# Designing a minibinder against a Herbaspirillum phasin

Target, a phasin protein from Herbaspirillum (possibly one domain of it): MKDELNSALMLIQEQGHQIAQLAQMIEWNVAVREAHDTLIQSLMPLVKDNPEFKRTLEMSYQARLGYHLRQDVSNSFIQNYSACVNALLPKSLRFDEVTPQMPTGKK

Starting binder, 83 residues: DEKEEIKEIIKKLESPYKDAKKAVKILEKLKERDEKKAEEDPDNKVPKSMIKQLEAVIKIAKKIAKVFEELIKLLKEELKELS

Modelled complex:
């Protein structure tokens, strides 16, 4: 009884601390996201109509998307990456929705 | 003795209980911020997705906090009966 109670107490204590650590990690990542959003939204009006920006953006996006596809990351990661890029862009610059790739029959 | 063991267990539970409650408060504030962003830009999928993820973690954090709350309550009732 005492040994089982002590083991349960240690596990419960760990869970309370772990959920607080996760909340702090989430808060940090939101702060990073908002810092990036601030800089990008300050710059976007200056560059959104520049043809060289549009070309560089397209090349960078496609290169990064291709890298993620070759790294065999999850489909949800690829879709989330694409959605996050589009959320930063005015509607006129947004990319098409990413669909999961179908396996090819090559061997 | 038994009384002192129960008091020590209650003391050990207070810190993680406070941590779980703090987690709920942090996460609820983050959710409120993204709810505002979703209202300001309904076409933006990121705040809506974040809200769903935060709701799931908040539910877990609330369940953890409730376990501590109820356990502490039961242990305090046991102390009263031993007095």
């Amino acid at each position: 009884m005492k040994d089982e109670l002590n083991s349960a107490l240690m596990l419960i204590q760990e869970q309370g601390h772990q959920i607080a650590q996760l909340a702090q990690m989430i808060e940090w990542n939101v702060a990073v996201r908002e810092a990036h959003d601030t800089l990008i939204q300050s710059l976007m009006p200056l560059v959104k109509d520049n043809p060289e920006f549009k070309r560089t953006l397209e090349m960078s996006y496609q290169a990064r998307l291709g890298y993620h596809l070759r790294q065999d990351v999850s489909n949800s990661f690829i879709q989330n990456y694409s959605a996050c890029v589009n959320a930063l862009l005015p509607k006129s610059l947004r990319f098409d929705e990413v669909t999961p790739q179908m396996p090819t029959g090559k061997k | 003795d038994e009384k002192e063991e129960i008091k020590e267990i209650i003391k050990k539970l207070e810190s993680p209980y406070k941590d779980a409650k703090k987690a709920v408060k942090i996460l609820e504030k983050l959710k409120e911020r993204d709810e505002k962003k979703a209202e300001e830009d309904p076409d933006n999928k990121v705040p809506k997705s974040m809200i769903k993820q935060l709701e799931a973690v908040i539910k877990i954090a609330k369940k953890i906090a409730k376990v501590f709350e109820e356990l502490i309550k039961l242990l305090k009732e046991e102390l009263k009966e031993l007095s």

The site was mostly helical. Binder helix 1 ran along a target strip including L9, I19, A23, I26 and V30, with salt bridges at either end. Helix 2 met target I12, I19 and C84, and the connecting loop reached target K91. All structures and binding outcomes here came from computation, not measurement. Each variant was built on and compared with the reference, the best design up to then.

## Helix 1 and the nonpolar strip

The first edit was K to I at position 12, where the binder's lysine grazed target Q13. Predicted binding was reduced. The complex could not be modelled reliably, so contacts offered no explanation.

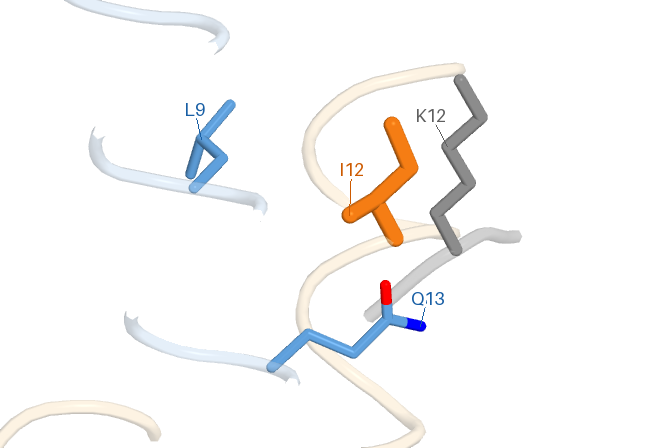
K to I at binder position 12 near target L9 and Q13, with the old side chain gray, the new one orange and target residues blue. Each close-up shows one of several predicted models, with close polar atoms joined by dashes; the text counts only contacts that most of the models share.

The next variant combined L to M at position 13 with D to W at position 19. The leucine had brushed target L9, while the aspartate hydrogen-bonded to target H17 and lay against H17 and A20. The modelled interaction got much weaker, and no dependable arrangement emerged. Tryptophan may have been too bulky, but the edits were not separated.

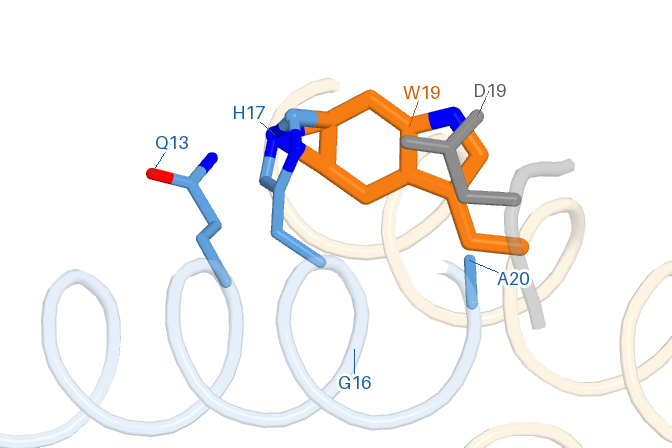
D to W at binder position 19, with target Q13, G16, H17 and A20.

L to A at position 27 came with F to Y at position 68. Binder L27 had rested on target A23 and I26, and binder F68 on target I12, Q13 and G16. The result was a large predicted loss, again with an uncertain pose. Removing nonpolar surface or crowding in a hydroxyl could each have contributed.

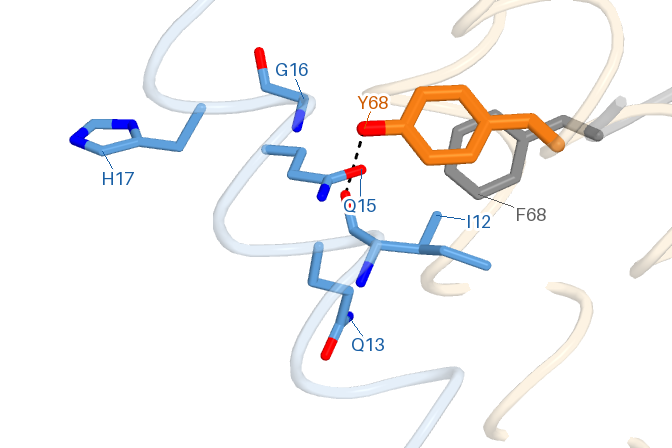
F to Y at binder position 68, with target I12, Q13, Q15, G16 and H17.

Another variant made L to F at position 27, facing target A23 and I26, and D to E at position 34, salt-bridged to target R33. Predicted binding improved. The phenylalanine kept both partners and added target I19, and the glutamate preserved the bridge. Binder K37 and N44 gained packing on target E34 and A87 respectively, while binder A61 left target I19. The ring plausibly covered the strip better, though neither edit was isolated. Both were carried forward.

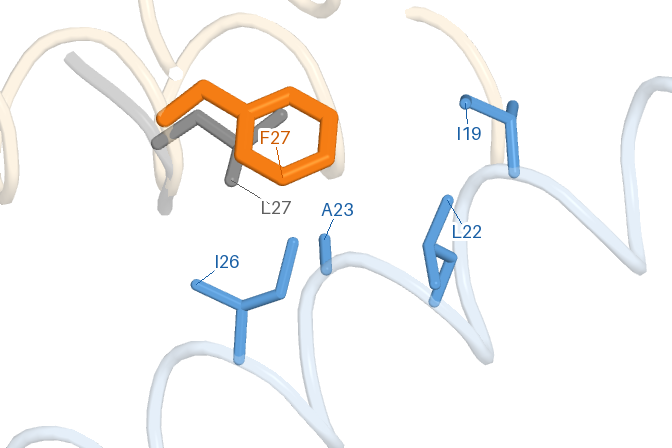
L to F at binder position 27, with target I19, L22, A23 and I26.

K to I at position 12 was tried on this new reference, whose lysine still skimmed target Q13. The modelled interaction became much weaker. The isoleucine only grazed target L9 and Q13, while binder V46 lost target R33 and binder F68 lost target Q13. A short, branched side chain may have altered how the helices sat.

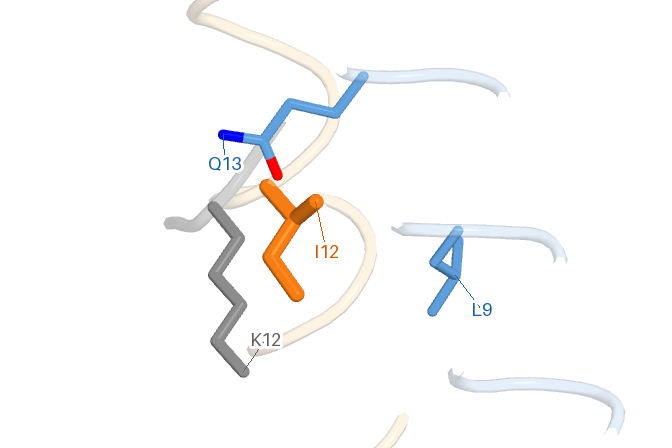
K to I at binder position 12, beside target L9 and Q13.

## The interface core and its margins

V to L at position 57 changed a helix 2 residue with no consistent target contact. This brought a predicted gain, and the variant became the reference. The leucine lightly touched target L22 and I26, suggesting that its extra reach helped fill a nonpolar gap. Leucine also generally suits helices better than valine.

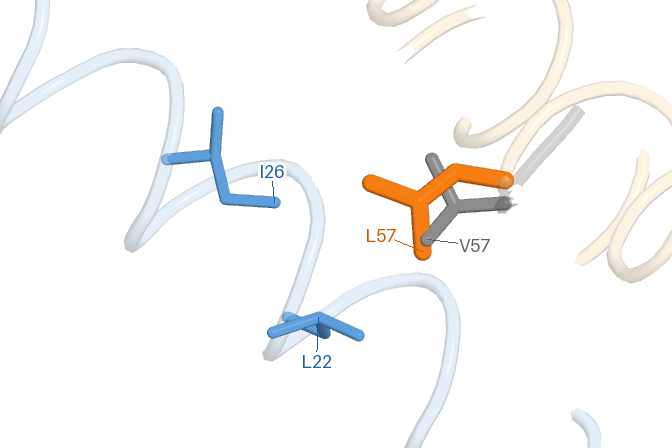
V to L at binder position 57, with target L22 and I26.

K to I at position 3 was paired with I to R at position 9. The lysine had no regular partner, and the isoleucine lay on target L9. Predicted binding was essentially unchanged, so the reference stayed. Position 3 remained unengaged, the arginine brushed target N6, and binder V67 picked up target I12. This end of the interface appeared tolerant.

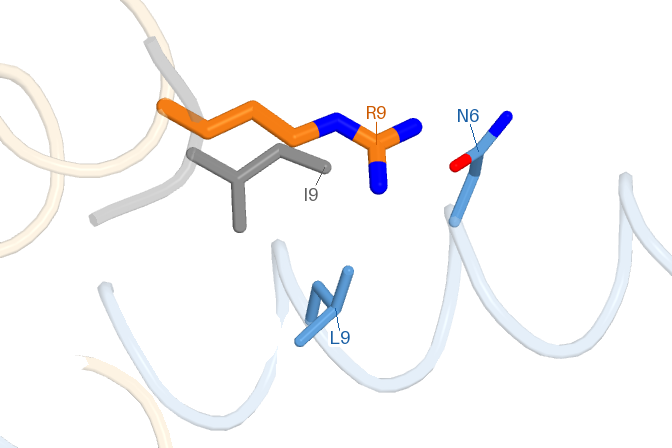
I to R at binder position 9, with target N6 and L9.

K to L at position 31 and E to K at position 77 replaced residues without lasting target contacts. The modelled interaction held about level. Neither new side chain engaged the target, which probably explained the indifference, although binder N44 lost target A87. Neither edit was kept.

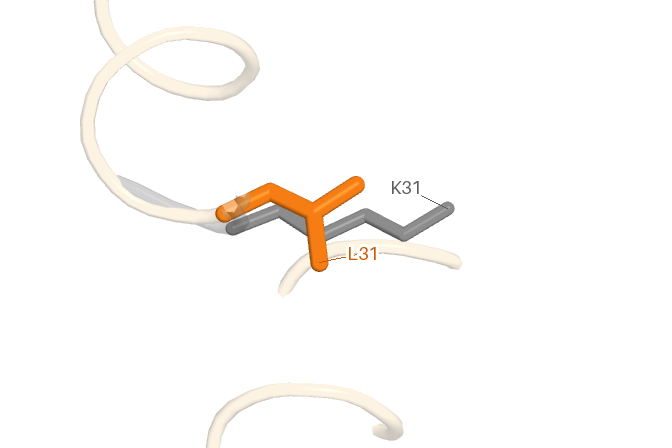
K to L at binder position 31, with no target residue close enough to draw.

I to R at position 9 returned, with V to Q at position 67. The isoleucine had contacted target L9, and the valine had no steady partner. There was no clear predicted gain or loss, and the reference stood. The arginine lay along target L9 and hydrogen-bonded to target N6, while the glutamine grazed target Q15. Arginine's carbon stem may have stood in for isoleucine.

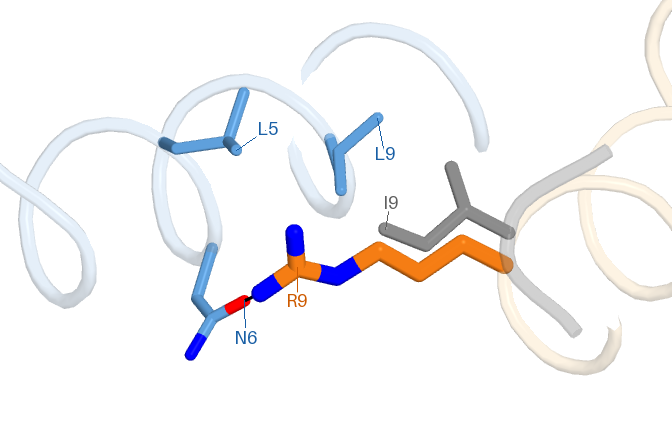
I to R at binder position 9, with target L5, N6 and L9.

L to D at position 13 accompanied F to Q at position 27. The leucine had skimmed target Q13, and the ring had covered target I19, A23 and I26. Predicted binding fell sharply. The aspartate hydrogen-bonded to target Q13, but the glutamine retained only target A23, and binder F68 lost target G16. One hydrogen bond probably could not repay the lost nonpolar coverage.

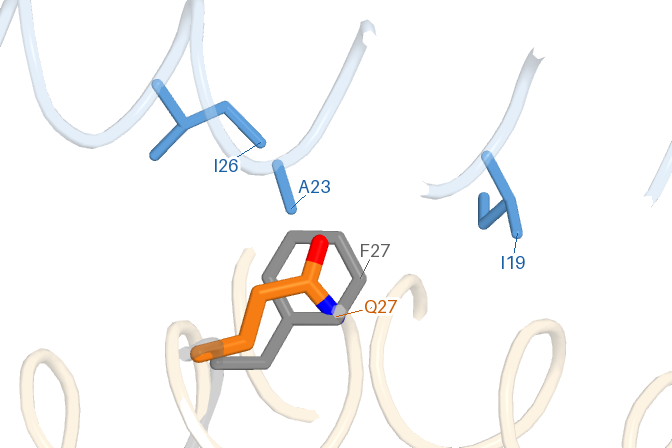
F to Q at binder position 27, with target I19, A23 and I26.

K to I at position 12 again replaced the lysine at the fringe of target Q13. The modelled interaction got weaker. The isoleucine now packed against Q13, so the contacts did not explain the loss. In all three backgrounds, lysine may simply have suited this partly polar edge better.

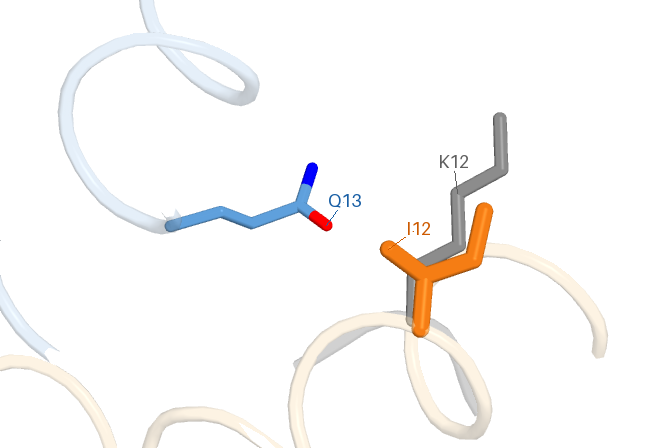
K to I at binder position 12, next to target Q13.

L to Y at position 30 was combined with I to T at position 64. The leucine had spanned target I26, E27 and V30, and the isoleucine had met target I19. Predicted binding was reduced. The tyrosine hydrogen-bonded to target E27 and kept V30 but left I26, while the threonine only brushed target Q15, G16 and I19. Binder F27 traded target I19 for L22, among other shifts. Looser packing around I19 was a plausible cause.

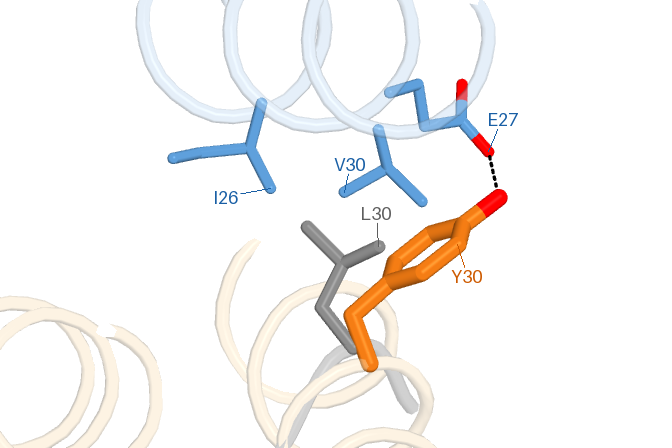
L to Y at binder position 30, with target I26, E27 and V30.

V to Q at position 67 then came with F to A at position 68. The valine lacked a stable contact, whereas the ring lay across target I12, Q13 and G16. The modelled interaction got stronger, and both edits entered the reference. The glutamine grazed target I12 and Q15, and the alanine grazed I12. Binder I9 gained target L5, and binder K12 and L13 settled on target L9, while binder P16 and D19 lost target H17. Removing the ring may have let helix 1 reseat. The glutamine had brought no gain in its earlier pairing, but the alanine was never tested alone.

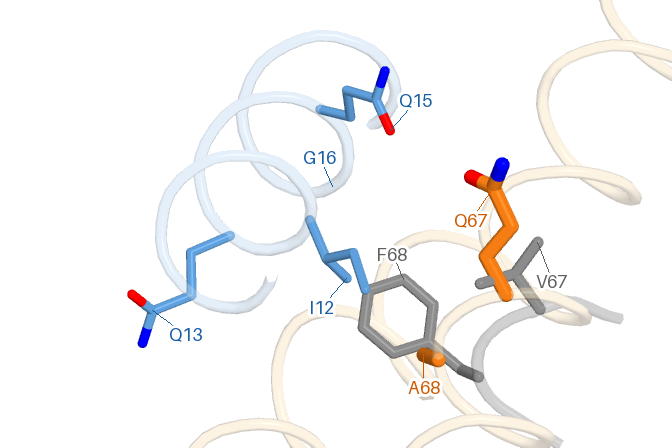
F to A at binder position 68 and V to Q at position 67, with target I12, Q13, Q15 and G16.

## The charged patch and the length of helix 1

D to P at position 43 and K to D at position 45 altered residues salt-bridged to target K91 and E97, respectively. A predicted loss followed. Neither replacement held a contact, and binder V46 lost target R33. A new bridge from binder K37 to target D37 apparently did not make up for the two broken ones.

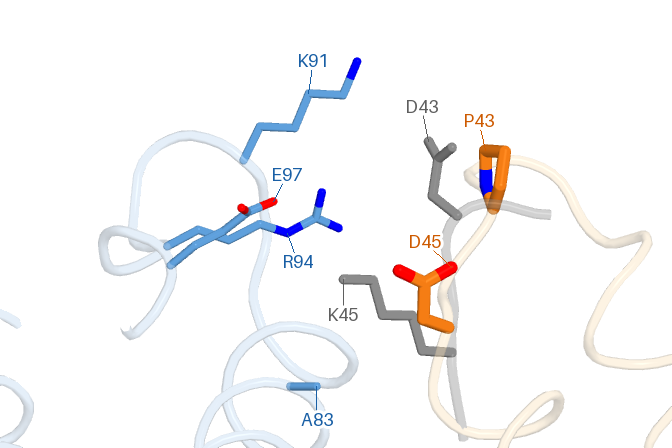
D to P at binder position 43 and K to D at position 45, with target A83, K91, R94 and E97.

R to L at position 33 replaced the binder arginine bridged to target E34. Predicted binding barely moved, and the edit was not retained. The leucine packed on target E34, and binder K37 no longer sat near the like-charged target R33. These changes may have offset the lost bridge.

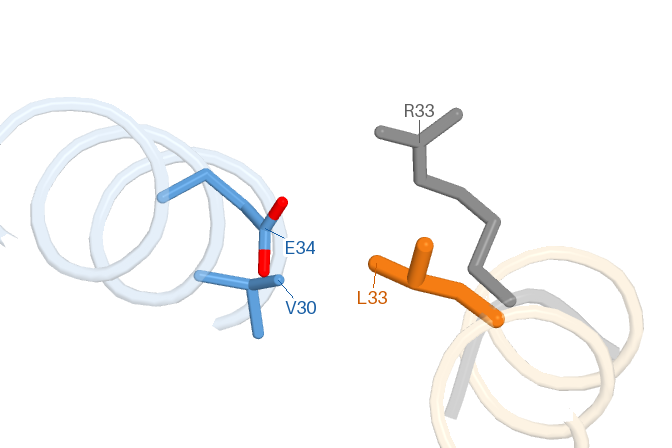
R to L at binder position 33, with target V30 and E34.

F to V at position 27 came with L to K at position 30. The ring had touched target I19 and A23, and the leucine target I26, E27 and V30. The modelled interaction weakened greatly. The valine kept only target A23 and the lysine only target V30. Binder L54 and L57 gained target I26 and I19 respectively, but a smaller residue and a charged one probably left the strip poorly covered.

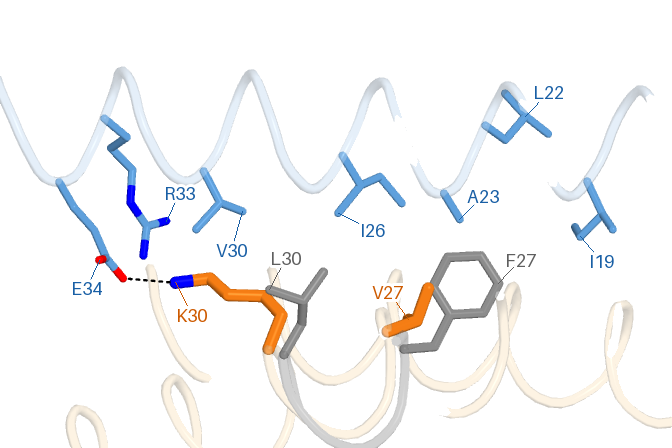
L to K at binder position 30 and F to V at position 27, with target I19, A23, I26 and V30.

P to G at position 16 was joined by D to K at position 43. The proline had rested on target I12 and Q13, and the aspartate had paired with target K91. Predicted binding was reduced. The glycine merely skimmed target Q13 and G16, the lysine put a positive charge beside target K91, and binder I9 and K12 shifted toward target M10. Repulsion and looser packing were both plausible causes.

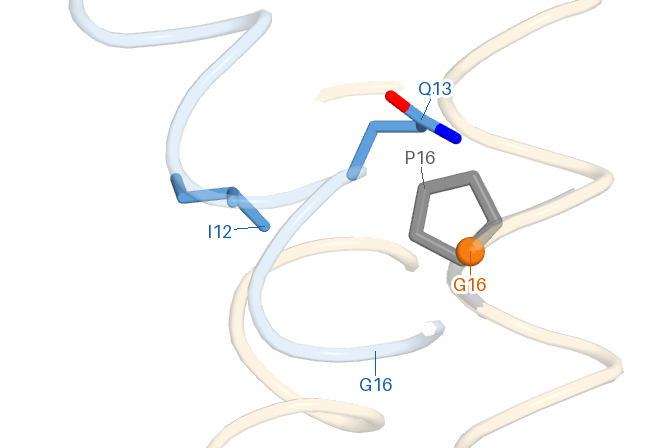
P to G at binder position 16, with target I12, Q13 and G16.

V to A at position 24 shortened a residue with no persistent target contact. Predicted binding stayed much the same, and the reference was kept. The alanine was equally unengaged, suggesting that this position lay outside the interface.

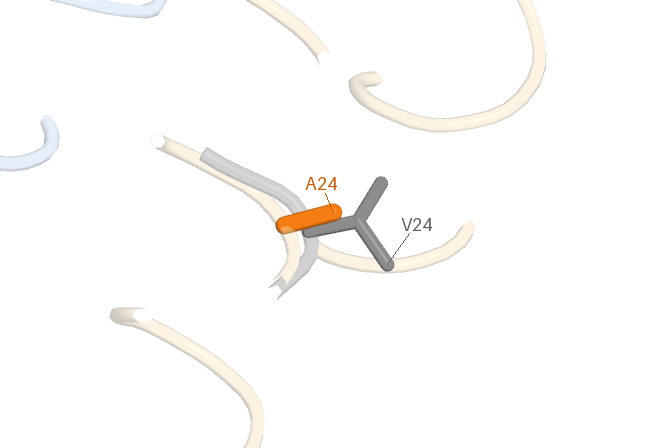
V to A at binder position 24, with no target residue near enough to show.

## What the target favored

The best design carried F27, E34, L57, Q67 and A68. Its interface was confidently modelled, and its predicted binding was far stronger than at the start.

Final binder: DEKEEIKEIIKKLESPYKDAKKAVKIFEKLKEREEKKAEEDPDNKVPKSMIKQLEALIKIAKKIAKQAEELIKLLKEELKELS

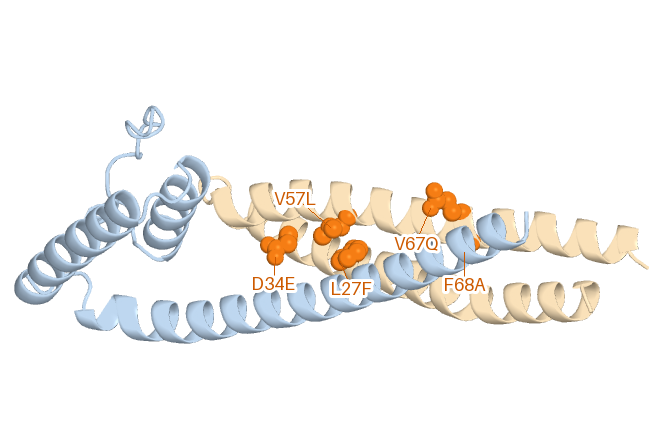
The whole final complex, with the target pale blue, the binder pale orange and side chains that differ from the start as orange spheres.

The predictions favored nonpolar coverage of target I19, L22, A23, I26 and V30, supplied by binder F27, L30 and I64, with L57 at the margin. Near target L5, L9 and I12, they favored packing by binder I9, K12, L13 and P16, with a small residue at 68 alongside Q67. At the charged patch, the preferred design set acidic binder residues 34 and 43 against target R33 and K91, and binder K45 against target E97.

The clearest edit to avoid was isoleucine at binder position 12. Paired edits also argued, less directly, against small or polar residues at 27, tyrosine or lysine at 30, threonine at 64, and losing the acid at 43. Binder positions 3, 9, 24, 31, 33 and 77 tolerated the replacements tried, and a new hydrogen bond was not by itself a sign of better predicted binding.